Researcher: This site on a SnoaL-like domain-containing protein mixes greasy side chains with exposed backbone groups, so a binder has to cover the former while finding hydrogen-bond partners for the latter. We start from a 79-residue minibinder.

Target: MIAELQQAVATYAHALDELDVPALEAILTEDTTWTFTVPGQGVLGPVTGRTAVLAFVREGHAAQTGKVRHHLSNVVVKTSNPDNAQVRAYLMQTRNTGETVQVISTGAYTFELRRSATGWQIADLTLALDNLPLP

Starting binder: QDEDLEMRLIDENGNRYLMRLRSREEINGEVTYRFVVEPLNDDDDEDDEEIKEFVKRLFQIAMDFFGGEVTVEVEVEPQ

Modeller: The structures and binding effects are all computed, and would need confirming by experiment. The binder's first strand pairs with the target's backbone at Val43 and Gly45, while its helix sets hydrophobic side chains against the target's Phe36, Val38 and Phe56. Each mutant is compared with the working design, the best so far.

Researcher: What does G67M do, in the loop just after the binder's helix?

Modeller: The mutant is predicted to bind far more weakly and has no reliable placement on the target. The binder's Gly67 makes backbone hydrogen bonds with the target's Thr65 and Arg95. That may require a conformation or close approach that only glycine allows easily. We keep glycine.

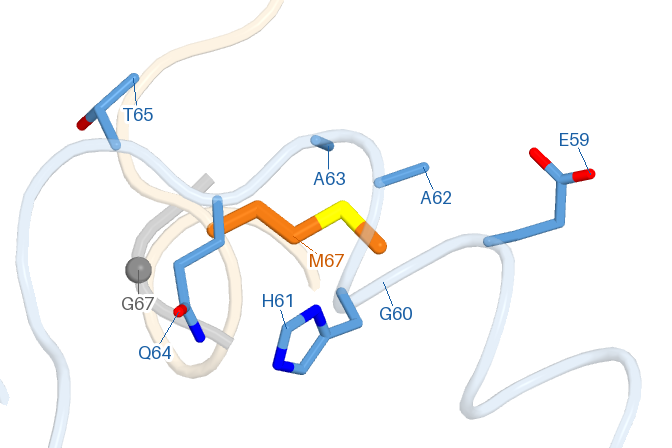
G67M laid onto the earlier design's pose near target Gln64 and Thr65, with the old side chain gray, the new one orange and target residues blue. The close-ups each come from a single predicted structure, whose polar contacts are dashed; the text counts only contacts that most of the models share.

Researcher: What about L9I in the first strand, with F66L in the helix?

Modeller: This pair is predicted to bind more weakly and is dropped. Ile9 touches the target's Leu44 just as leucine does. Leu66 still meets target Phe56 and Gly60 but loses the ring's contacts with Leu16 and Val57, and the binder's Gly67 loses a hydrogen bond. Poorer filling is plausible, though the edits aren't separated.

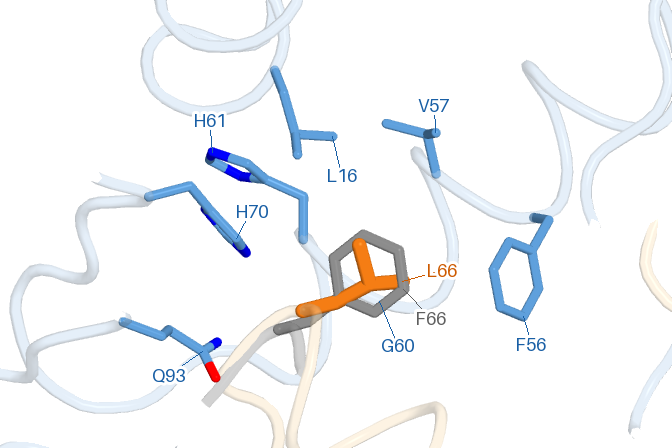
F66L beside target Leu16, Phe56, Val57 and Gly60.

Researcher: And I61W and F65T in the helix, plus G68A in the loop?

Modeller: Weaker binding is predicted, so none is kept. The binder's Phe65 sits among target Leu16, Phe36, His70, Leu91 and Leu127. Threonine keeps the backbone hydrogen bonds but trades that packing for Leu129. Binder Trp61 reaches beyond target Val38 to Thr37, Leu129 and Pro133, and binder Ala68 meets target Ala63. These additions may not repay the lost ring, but any of the edits could contribute.

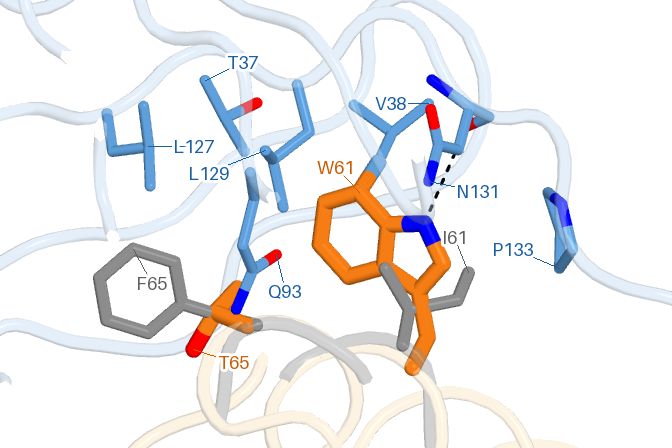
F65T and I61W near target Val38, Leu127, Leu129 and Pro133.

Researcher: How do the loop edits G68K and E69P fare together?

Modeller: They are predicted to bind much more weakly, with no trustworthy pose, and are discarded. The original residues only graze the target around Ala63, so their contacts explain little. Removing a flexible glycine and adding a rigid proline might distort the loop that holds the binder's Gly67.

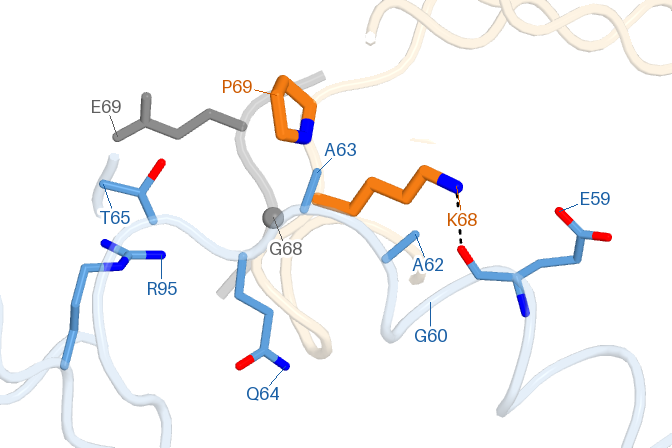
G68K and E69P near target Ala63, Gln64, Thr65 and Arg95.

Researcher: What happens with L58M in the helix and E69D in the loop?

Modeller: The mutant is predicted to bind more tightly and becomes the working design. Leu58 lies against target Gly42 and Leu44, whereas methionine meets Gly42 and Val43. The binder's Ala62 gains contact with target Phe56, its Met7 loses Val47, and its Asp69 stays peripheral. A flexible, unbranched methionine may help the helix settle, though the credit belongs to the pair.

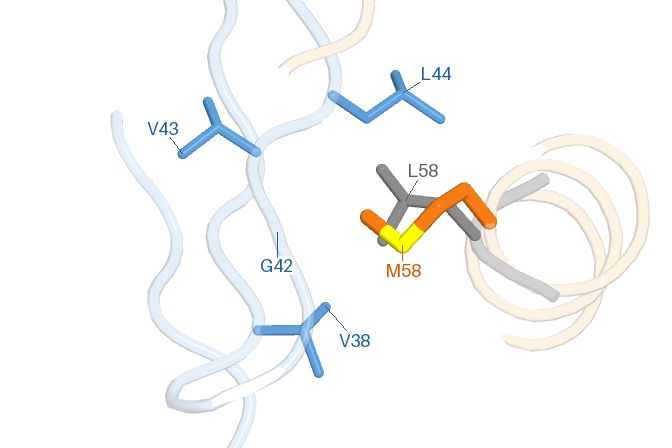
L58M beside target Gly42, Val43 and Leu44.

Researcher: What does I61W do alone?

Modeller: On its own, it is predicted to bind more weakly. The binder's Ile61 rests on target Val38, and tryptophan adds Gln41, Leu132 and Pro133. Those extra contacts don't explain the loss, although the bulky ring may be awkward to accommodate. Isoleucine stays.

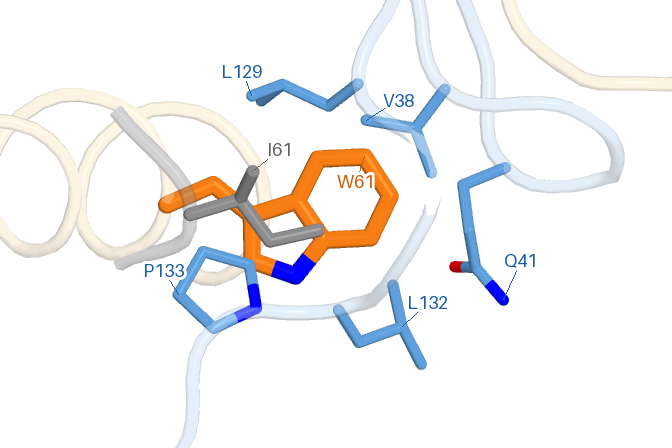
I61W among target Val38, Gln41, Leu132 and Pro133.

Researcher: And E12Q, in the loop after the first strand?

Modeller: Predicted binding is about the same, so the working design stands. Glu12 touches target Gln41, and glutamine touches Gly40 as well. The negative charge seems to matter little here.

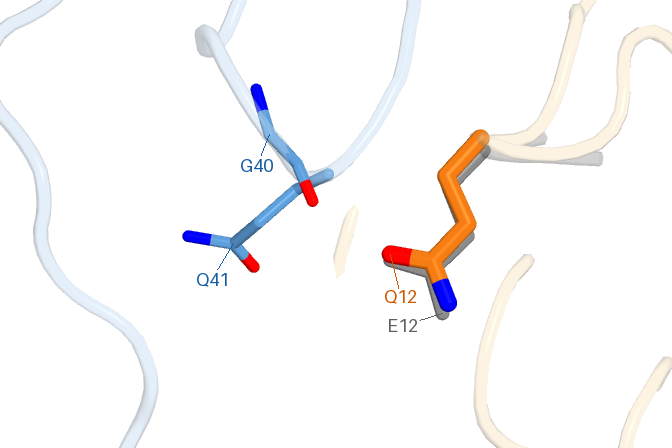
E12Q next to target Gly40 and Gln41.

Researcher: How about M7E, within that strand?

Modeller: That mutant is predicted to bind more weakly. The binder's Met7 lies against target Leu44 and Phe56, which glutamate only brushes. A carboxylate prefers water and probably makes a poor cover for this greasy patch, so methionine remains.

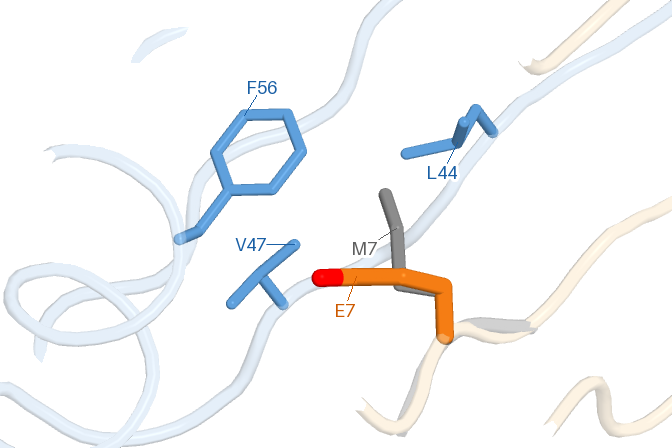
M7E facing target Leu44, Val47 and Phe56.

Researcher: What comes of combining E12K, F65Y and F66M?

Modeller: Much weaker binding is predicted, and all three are dropped. Lys12 forms a backbone hydrogen bond with target Gln41. Tyr65 keeps most of phenylalanine's packing and hydrogen-bonds to target Tyr12 and Tyr109. Met66 retains the old contacts and adds target Leu16. These contacts don't account for so large a loss, and no single edit can be blamed.

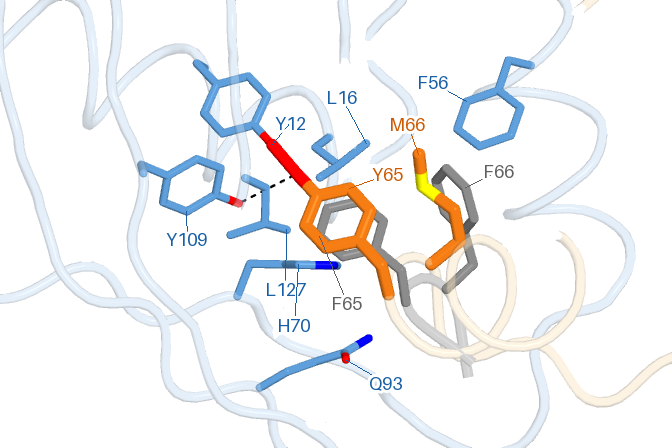
F65Y and F66M near target Tyr12, Leu16, Phe56 and Tyr109.

Researcher: And M7W with F66L?

Modeller: Together they are predicted to bind more weakly, so neither stays. Trp7 adds target Val47 to methionine's contacts, and Leu66 adds Leu16 to phenylalanine's. The binder's Gly67, however, loses a hydrogen bond to target Thr65, as in the other F66L mutant. Leucine may subtly shift the helix end, though it is never tested alone.

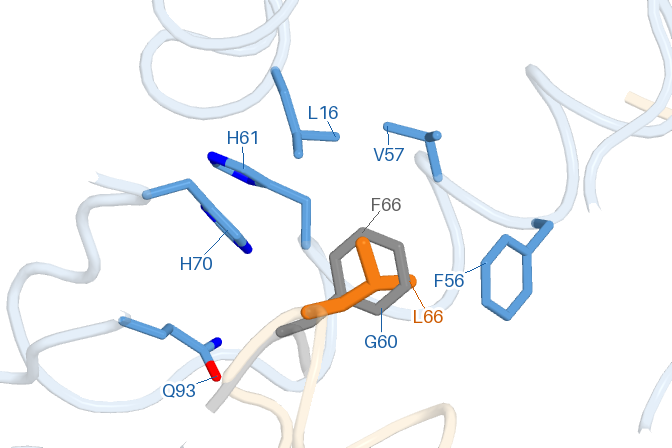
F66L among target Leu16, Phe56, Val57 and Gly60.

Researcher: What does F65Y do by itself?

Modeller: The prediction is that it binds more weakly. Tyrosine preserves the ring's contacts, and its hydroxyl bonds to target Tyr12 and Tyr109. Those bonds may not repay the cost of stripping water from the hydroxyl or fitting it into the pocket. The edit isn't kept.

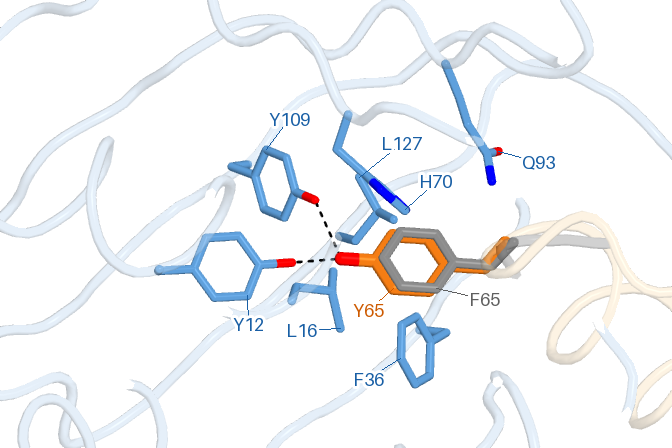
F65Y with target Tyr12, Phe36, His70 and Tyr109.

Researcher: What about Y33E in the third strand, with M63F in the helix?

Modeller: This mutant is predicted to bind more weakly and is set aside. The binder's Tyr33 hydrogen-bonds to the side chain and backbone of target Glu59. Glutamate loses those bonds and brings like charges together, a likely cost. The binder's Phe63 adds target Ala63 to methionine's contact with Gly60, but its own effect is unknown.

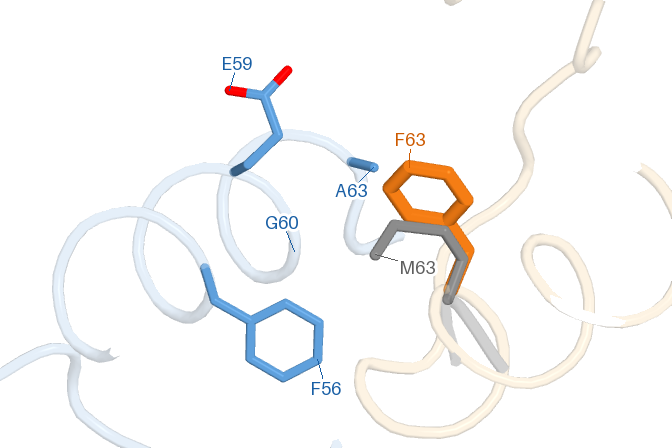
M63F near target Glu59, Gly60 and Ala63.

Researcher: How does R8G fare, in the first strand?

Modeller: It is predicted to bind more tightly, giving a new working design. Arg8 pairs through its backbone with target Gly45, and glycine bonds to Pro46 too. Nearby, the binder's Asp4, Leu5 and Met7 gain contacts with target Thr51, Ala55 and Val47, respectively, although its Met58 loses Gly42. Glycine is usually a poor strand former, but here it may let the backbones fit together more closely.

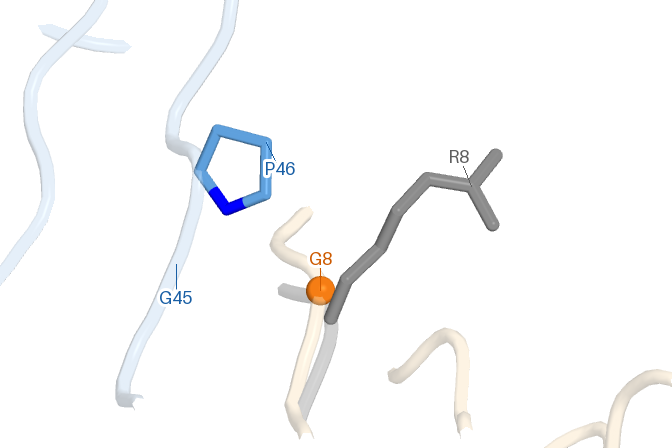
R8G alongside target Gly45 and Pro46.

Researcher: With that glycine present, what does I61W do?

Modeller: The mutant is predicted to bind more weakly, so we retain isoleucine, which now touches target Val38, Gln41 and Leu132. Tryptophan gives up Gln41 and spreads to Phe36, Leu44, Leu129 and Pro133. Meanwhile, binder Ala62 loses target Leu44, and binder Phe66 loses its backbone bond to target Gln64. The ring may be nudging the helix out of place.

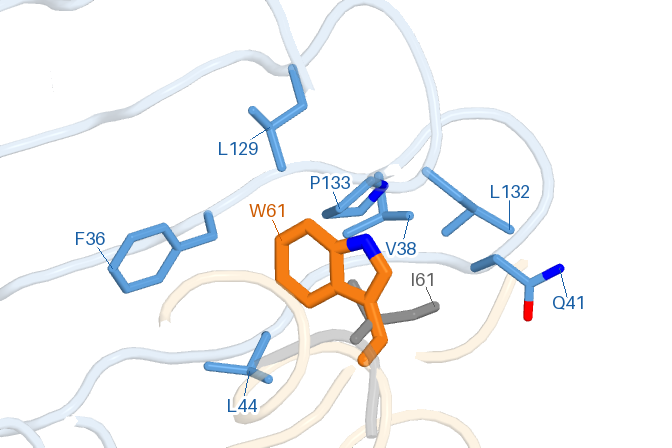
I61W among target Phe36, Val38, Leu44 and Leu132.

Researcher: And M63Q, F65M and D69E together?

Modeller: Tighter binding is predicted, and this becomes the working design. The binder's Gln63 gives up methionine's packing against target Phe56 and Gly60, and its Glu69 remains peripheral. Its Met65 keeps target Phe36 and the backbone bond to Gln93, but exchanges His70 and Leu127 for Pro133. Binder Phe66 gains target His61. The contacts don't clearly explain the improvement, and none of these edits is isolated.

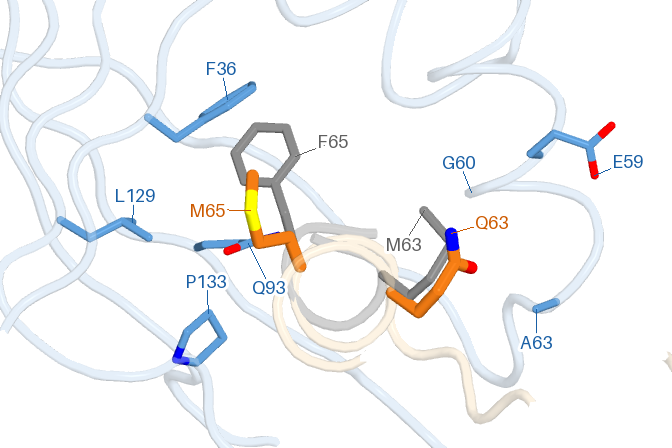
F65M and M63Q near target Phe36, Gly60, Gln93 and Pro133.

Researcher: What does I61W do in this setting?

Modeller: Here it is predicted to bind far more weakly and isn't kept. Tryptophan again loses target Gln41 while adding Phe36, Thr37, Leu44 and Leu129. Elsewhere, binder Gly8 loses its bond to target Pro46, and binder Leu5 and Glu12 lose contacts. The bulk seems to disturb even the strand pairing.

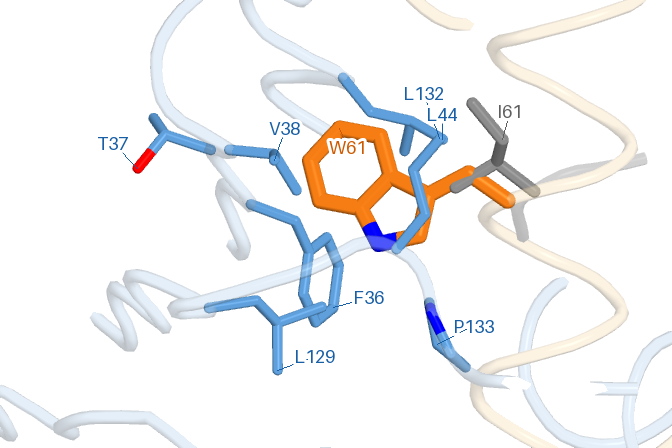
I61W beside target Phe36, Thr37, Leu44 and Leu129.

Researcher: Which design comes out best overall?

Modeller: The one carrying R8G, L58M, M63Q and F65M, with position 69 back at glutamate. It is predicted to bind far more tightly than the start, with a confidently modelled interface.

Final binder: QDEDLEMGLIDENGNRYLMRLRSREEINGEVTYRFVVEPLNDDDDEDDEEIKEFVKRMFQIAQDMFGGEVTVEVEVEPQ

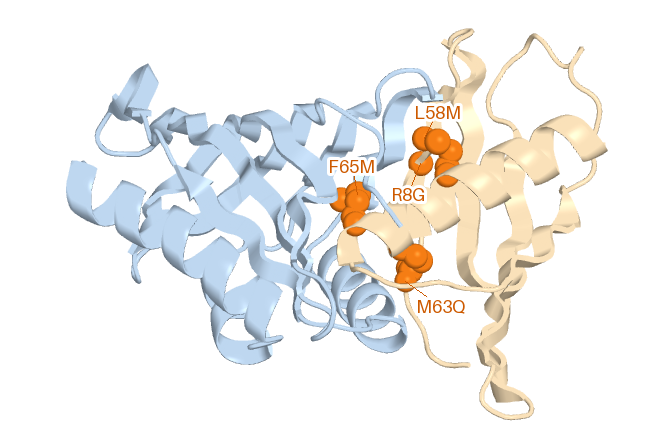
The final complex, with the target pale blue, the binder pale orange and side chains that differ from the start as orange spheres.

Researcher: So what does this target want from a binder?

Modeller: The predictions favor close backbone pairing flanked by well-fitted hydrophobic side chains. Binder Gly8 and Ile10 pair with the target's strand, and binder Gly67 bonds to target Thr65. Binder Met7 and Phe66 cover the patch around target Phe56, Met58 lies over the target's strand, and compact Ile61 meets target Val38. Binder position 65 suits a nonpolar side chain against target Phe36, either phenylalanine or, alongside its companion edits, methionine. Binder Arg24 and Tyr33 give target Glu59 a salt bridge and hydrogen bonds.

On the binder, the predictions argue against glutamate at 7, tryptophan at 61, tyrosine at 65 and methionine at 67. Evidence from combined edits also cautions against an acid at 33, replacing Phe66 or stiffening the loop after it. Extra contacts alone are a poor guide to predicted binding at this site.